Fitting a nanobody to a BrnT family toxin

This site posed the problem of covering a surface that is partly greasy and partly charged. Its strands carry L34, Y36, Y38 and P39 among polar S35, S37 and D44, while W77 in a loop leads into helical R79, E80 and H83. A binder had to bury rings and aliphatic carbon without stripping water from polar groups that it could not pair.

The target was a BrnT family toxin from Jiella, possibly a single domain of it: MTFDWDEGKRRWLIDDRKIDFEDMKALFDGRPRLSYSYPRDGEDRTVSLGEINGRLFAVVWMWRGTTLWMITARRAWKREERHYLDMVERH

The starting binder was a nanobody of 119 residues: EVQLVESGGGLVQPGGSLRLSCAASGRTISTFSMGWFRQAPGQEREFVALIWWFDDSTDYSDSAKGRFTISRDNAKNTVYLQMNSLKPEDTGVYFCAAFGMGRTPTDYWGQGTQVTVSS

The two are predicted to dock like this:
Amino acid sequence: MTFDWDEGKRRWLIDDRKIDFEDMKALFDGRPRLSYSYPRDGEDRTVSLGEINGRLFAVVWMWRGTTLWMITARRAWKREERHYLDMVERH
Amino acid sequence: EVQLVESGGGLVQPGGSLRLSCAASGRTISTFSMGWFRQAPGQEREFVALIWWFDDSTDYSDSAKGRFTISRDNAKNTVYLQMNSLKPEDTGVYFCAAFGMGRTPTDYWGQGTQVTVSS
Repeated sequence: MTFDWDEGKRRWLIDDRKIDFEDMKALFDGRPRLSYSYPRDGEDRTVSLGEINGRLFAVVWMWRGTTLWMITARRAWKREERHYLDMVERH
Repeated sequence: EVQLVESGGGLVQPGGSLRLSCAASGRTISTFSMGWFRQAPGQEREFVALIWWFDDSTDYSDSAKGRFTISRDNAKNTVYLQMNSLKPEDTGVYFCAAFGMGRTPTDYWGQGTQVTVSS
């Protein structure tokens, strides 16, 4: 799987949120992941939630050809975390 | 599977109102983000309104803000679009959509209902 992003956005996220897109690749390594659509402005964006080093993160991404293009990343919201944990506990 | 059936479209004069309904069956819609989209002849389908699965907060396109209201009734498994102050530019086929969540989420679309705003 190929990943890419805007390098300026990556640097901003590191500085502002202490999140690096490079580290977010782990969300897509086969670990439990909860996803939902983010349909706005004519683009099919996806939010994916996953646990990295005991913390729950959300990555907003879209396909660009066969490349997974990371748009932004953040810590998961409380309501997202609740649903993620419910999903994991059922399995 | 989720099946979505829109209703409530029709012919209305400028300044009038319509309420669209989207009845869902197969699964409950309480964990779906639900949206309305529209398409005029010769144009791409465009976003109108969304109600989010996680907190029922709402988003609207610029053209819909202040005039349209999306809502849902989970007991009836139905989503609504209240359209007020209708304009000829609102003419088109209105589609309901359900955006799933899960390990491999699936999105569902209705067949659409025609809204025509004309004097």

Nothing was tested at the bench, so all structures and effects on binding were model predictions. Numbering runs sequentially along each chain and follows no antibody scheme. Each round changed the parent sequence, meaning the best binder up to that point.

In round 1, with F54T and M101L, the predicted interaction with the target was preserved. Binder T54 still lay against target Y36 and W77, but traded the packing and backbone hydrogen bond at R79 for contact with E80. Binder L101 covered target L34, Y36 and H83 as methionine had, which suggested that either aliphatic side chain could serve. The parent sequence stayed in place.

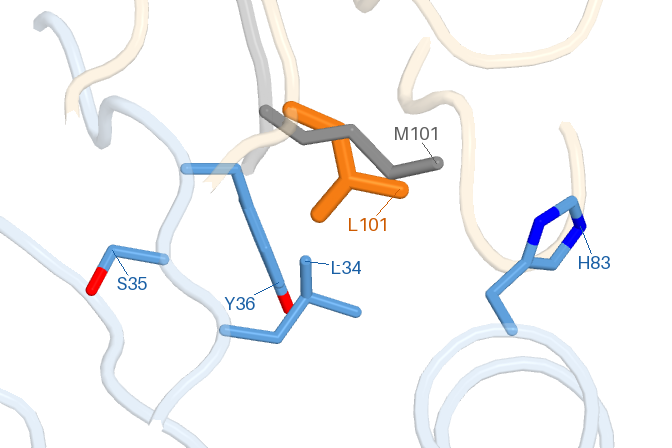
M101L beside target L34, S35, Y36 and H83, with the old side chain gray, the new one orange and the target's residues blue. Only one of the repeated predictions is pictured each time, with dashes for its possible hydrogen bonds; the text follows the consensus of the predictions, so the two can differ.

Following W53R and D107Q in round 2, the modelled complex showed impaired binding. Binder W53 had rested on target Y36, E80 and H83, and binder D107 had hydrogen-bonded to target S37. The variant could not be placed reliably, so its contacts were unknown, though arginine may have been a poor substitute for a broad ring. Neither change was kept.

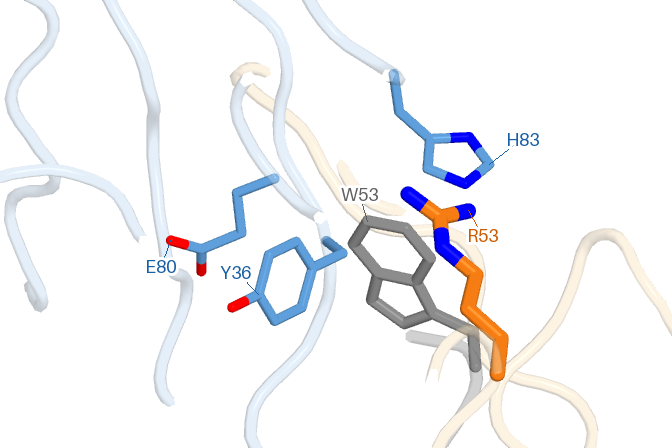
W53R near target Y36, E80 and H83, with the variant laid onto the earlier design's pose.

After M101Q and D107Q in round 3, the complex was computed to be less stable, and the pair was dropped. Again no dependable arrangement emerged. An amide at binder position 101 might have been costly to bury against target L34 and Y36, but its effect could not be separated from that of D107Q.

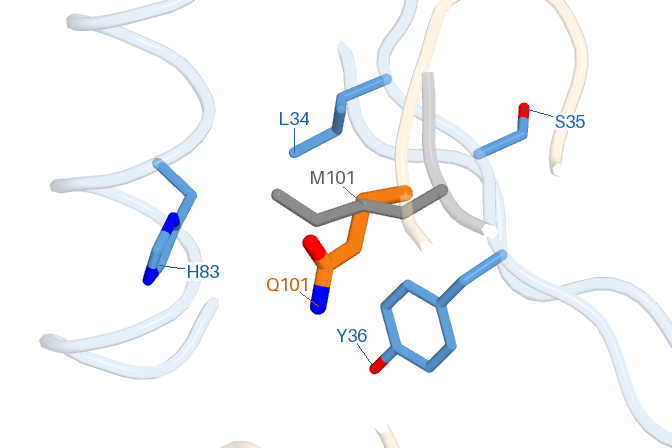
M101Q with target L34, S35, Y36 and H83.

In round 4, M101F and R103Y were expected to raise affinity. Binder F101 kept methionine's partners and also reached target L49 and M87. Binder Y103 added target P32 and L34 to the M87 contact that arginine had made. Broader hydrophobic coverage plausibly helped. Elsewhere, binder D55 formed a salt bridge with target R79, while binder F54 lost its backbone hydrogen bond to that residue. Both changes entered the parent sequence.

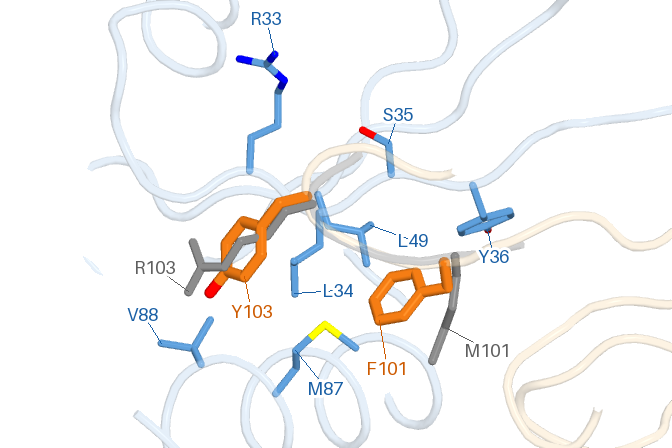
M101F and R103Y among target R33, L34, S35, Y36, L49, M87 and V88.

In round 5, W53F and F101M weakened the predicted interaction and were not retained. Binder F53 touched target H83 as tryptophan had, and M101 reached the same residues as phenylalanine. Binder Y103 lost target P32, but the contacts otherwise did little to explain the decline.

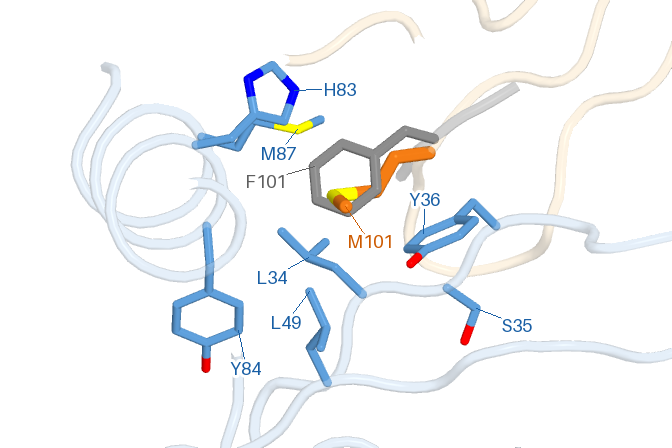
F101M with target L34, S35, Y36, L49, H83, Y84 and M87.

Following F101M and Y103Q in round 6, the complex showed poorer predicted binding. This time binder M101 fell short of target L49 and M87. Binder Q103 gave up tyrosine's packing on target P32, L34 and M87 and only grazed R33 and S35. The shrunken hydrophobic patch was a likely cause, and the parent sequence stood.

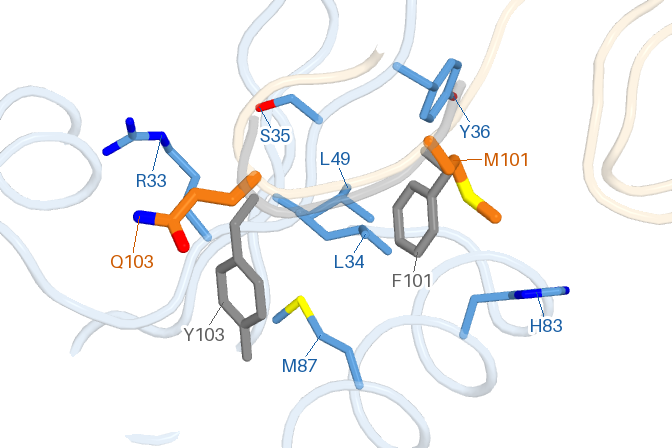
F101M and Y103Q with target R33, L34, S35, Y36, L49, H83 and M87.

With F99Y and D107Q in round 7, the modelled complex was more stable, and both were carried forward. Binder Y99 added target Y38 to the S37 and P39 that phenylalanine had covered. At binder position 107, the hydrogen bond moved from target S37 to D44. Glutamine can donate a hydrogen bond to a carboxylate, which aspartate would repel. D107Q had also appeared in rounds 2 and 3, so either its companions had caused those setbacks or its value depended on context.

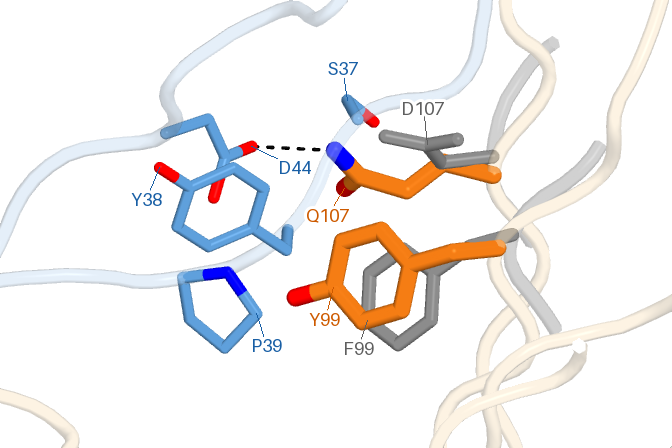
F99Y and D107Q beside target S37, Y38, P39 and D44.

In round 8, D55Y and F101M were expected to increase affinity. Binder D55 had by then been only brushing target R79, whereas Y55 packed against it, a pairing that suits an aromatic face and a flat guanidinium group. Binder M101 held target L34, Y36 and H83 but gave up S35, L49 and M87, and binder Y103 shifted from target L34 to R33. Since F101M had accompanied two earlier declines, tyrosine was the more tempting explanation, though it was never tried alone. Both changes joined the parent sequence.

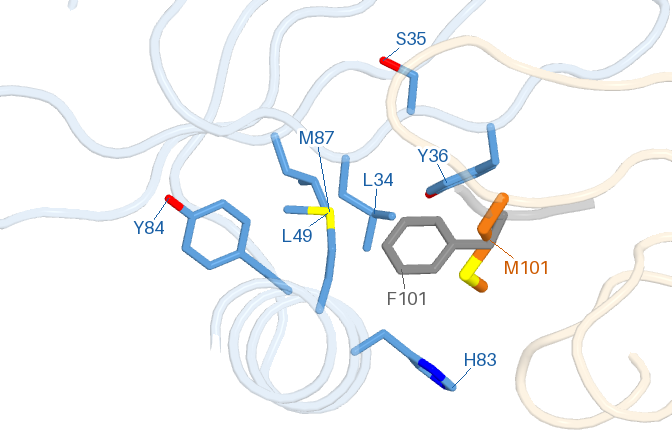
F101M against target L34, S35, Y36, L49, H83, Y84 and M87.

In round 9, the T31S and G100N variant had a weaker computed interaction and was set aside. Binder T31 had packed on target H83, which serine, lacking the methyl group, scarcely reached. Binder N100 remained as marginal to target S35 and Y36 as glycine had been, and binder P105 lost target T46. Some packing thus seemed to have been given up for little return.

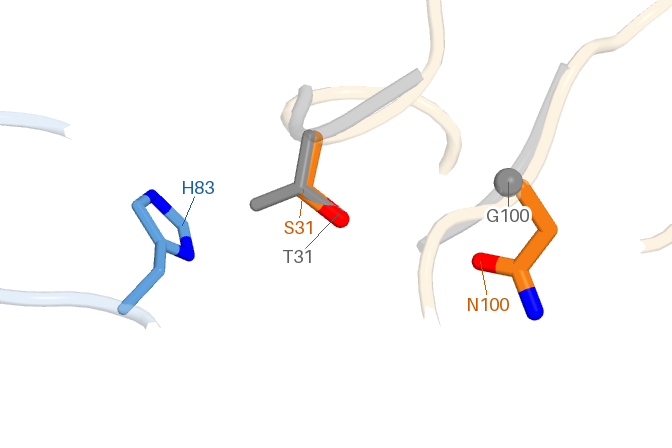
G100N and T31S, with target H83.

Following I29L and S57G in round 10, the model showed impaired binding, and the parent sequence was unchanged. Neither binder position touched the target steadily, before or after. Yet binder Y55 lost target R79, which binder F54 took up, and binder Y103 lost target R33. The changes may have acted indirectly, through loop shape.

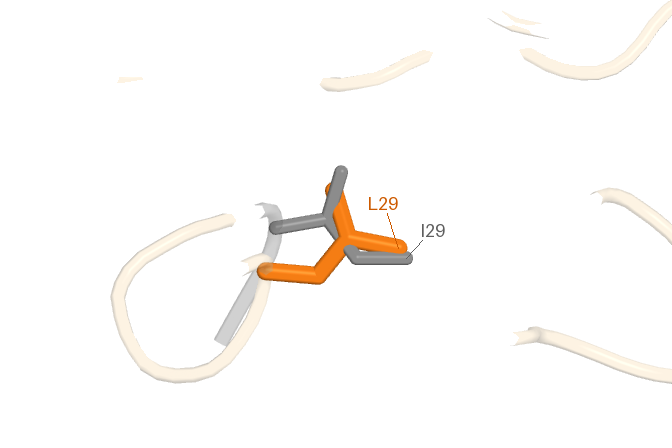
I29L, with no target residue close enough to be drawn.

After F54W and G100A in round 11, the complex was predicted to be about equally stable. Binder W54 extended phenylalanine's contact with target W77 to Y36 and R79, while A100 just skimmed target S35. Binder P105 slipped off target S37 and T46, perhaps offsetting the larger ring. The changes were not adopted.

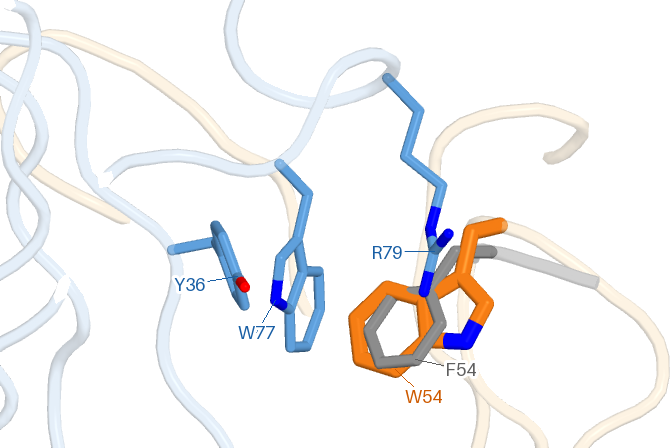
F54W beside target Y36, W77 and R79.

In round 12, W52H and Q107S were expected to lower affinity sharply. Binder H52 kept tryptophan's contact with target Y38 and even gained packing and a hydrogen bond with Y36. Serine at binder position 107, however, was apparently too short to reach target D44, and binder T31 and P105 also lost contacts. The new hydrogen bond evidently did not make up for the losses, and the variant was discarded.

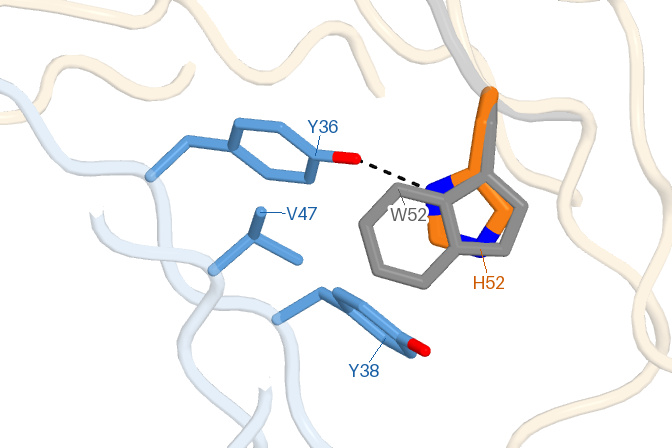
W52H with target Y36, Y38 and V47, the old binder laid onto the new pose.

In round 13, with L50N and G100K, the predicted interaction was weakened, so neither was kept. Binder L50 had packed on target P39, whereas asparagine made only glancing contact with Y38, and binder F47 left P39 too. Binder K100, like glycine, hardly met target S35 and Y36. Uncovering the nonpolar proline ring was a plausible cost.

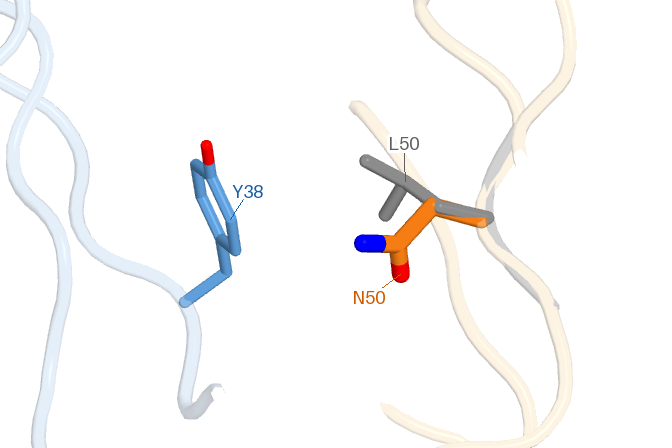
L50N near target Y38, the old binder laid onto the new pose.

Following G102Q and P105Q in round 14, predicted binding was severely impaired, with no trustworthy placement, and the pair was rejected. Binder G102 had made a backbone-to-backbone hydrogen bond with target S35, and P105 had lain across target S35, Y36, S37 and T46. Glycine permits unusual backbone angles and proline restricts them, so glutamines may have disturbed the shape that fitted CDR3 to the strand.

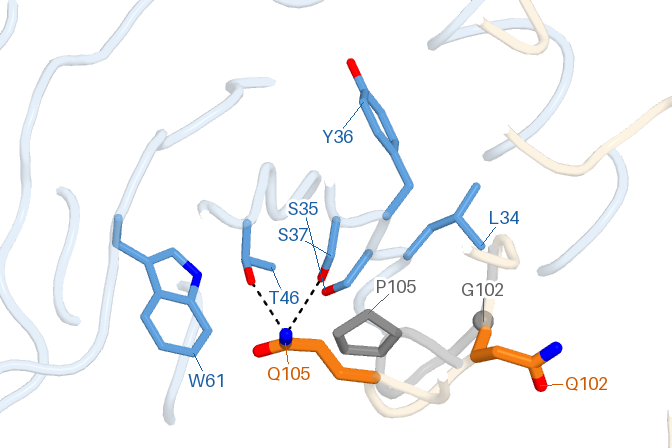
P105Q and G102Q with target L34, S35, Y36, S37, T46 and W61.

With F54P and P105Q in round 15, the computed complex was far less stable, and the parent sequence remained. No reliable arrangement was found here either. The recurrence of P105Q cast suspicion on it, although proline at binder position 54 removed the aromatic ring that had met target W77 and could also have distorted CDR2.

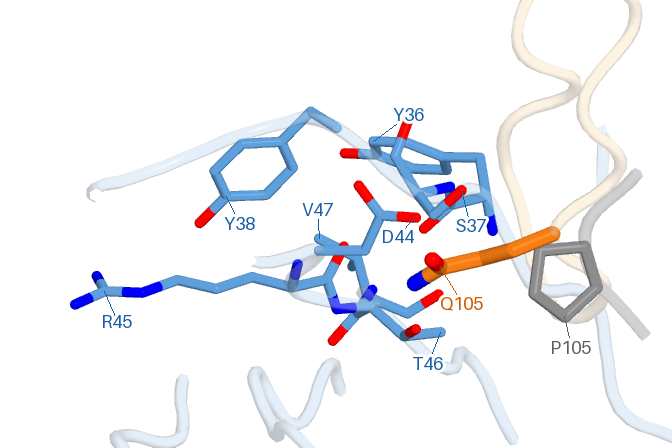
P105Q near target Y36, S37, Y38, D44, R45, T46 and V47, with the variant laid onto the earlier design's pose.

In round 16, W52H and Y103I were expected to reduce affinity greatly, and they were dropped. Binder H52 again touched target Y38 and hydrogen-bonded to Y36, while I103 only grazed target R33, where tyrosine had packed. The whole binder shifted, pulling its F47 and L50 off target P39 and its W53 off target Y36. Two steep declines with histidine suggested, without proving, that the bulk of W52 helped to seat the binder.

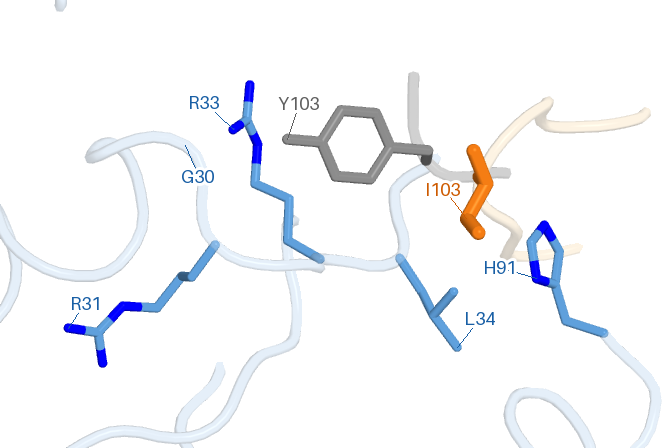
Y103I with target G30, R31, R33, L34 and H91.

In round 17, the F54Y and Y103T variant roughly preserved the predicted interaction and did not replace the parent sequence. Binder Y54 kept target W77 and added R79, while T103 exchanged packing on target R33 for faint contact with R33 and S35. Either the effects cancelled or the ring at position 103 was dispensable by this stage.

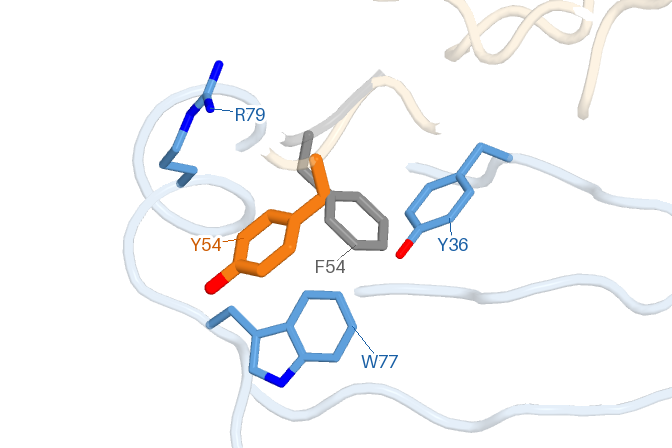
F54Y beside target Y36, W77 and R79.

Following W53Q and Y103D in round 18, the model showed much poorer binding and could not position the binder with confidence. Binder W53 had spanned target Y36, R79, E80 and H83, and Y103 had rested on target R33. Given the tolerance of T103, losing the tryptophan seemed the likelier cause, though the new negative charge could have contributed. Neither change was kept.

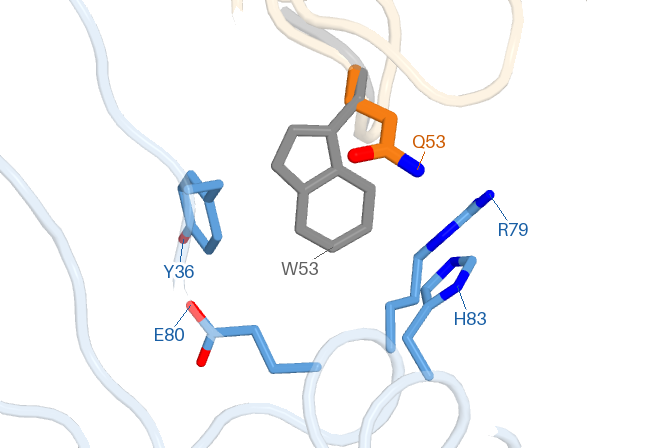
W53Q near target Y36, R79, E80 and H83, with the variant laid onto the earlier design's pose.

The best design overall came from round 8. It carried D55Y, F99Y, R103Y and D107Q, with position 101 restored to methionine. Its interface was modelled with confidence, and it was predicted to bind far better than the starting nanobody.

Its sequence was: EVQLVESGGGLVQPGGSLRLSCAASGRTISTFSMGWFRQAPGQEREFVALIWWFYDSTDYSDSAKGRFTISRDNAKNTVYLQMNSLKPEDTGVYFCAAYGMGYTPTQYWGQGTQVTVSS

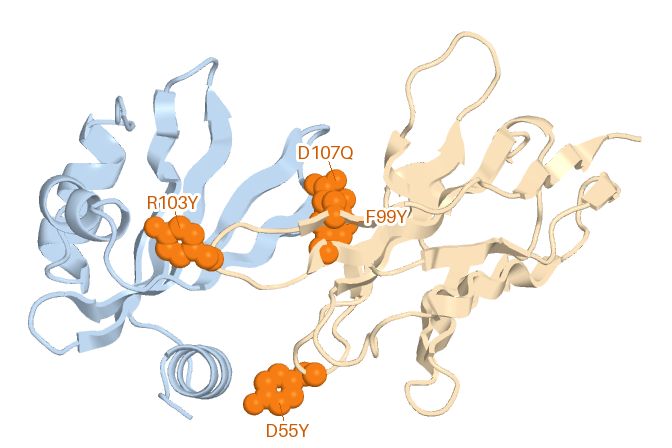
The whole final complex, with the target pale blue, the binder pale orange and the side chains that differ from the start as orange spheres.

The predictions favored a binder that laid rings and aliphatic groups along the target's strands and neighboring helix. In CDR2, this meant tryptophans at 52 and 53, facing target Y38 and the Y36, R79, E80 and H83 cluster respectively, and tyrosine at 55 against target R79. Binder F37, F47, L50 and Y99 enclosed target P39. In CDR3, they favored a hydrophobic residue at 101 over target L34 and Y36, glycine at 102 pairing with the backbone of target S35, proline at 105 against the strands, and glutamine at 107 reaching target D44.

Binder positions 54 and 103 appeared more forgiving, although their tolerance depended on the accompanying change. The predictions disfavored variants with smaller or polar replacements for the tryptophans, polar residues at 50 or 101, a short side chain at 107, or loss of the CDR3 glycine and proline at 102 and 105. Because changes always came in pairs, these preferences remained inferences about each position.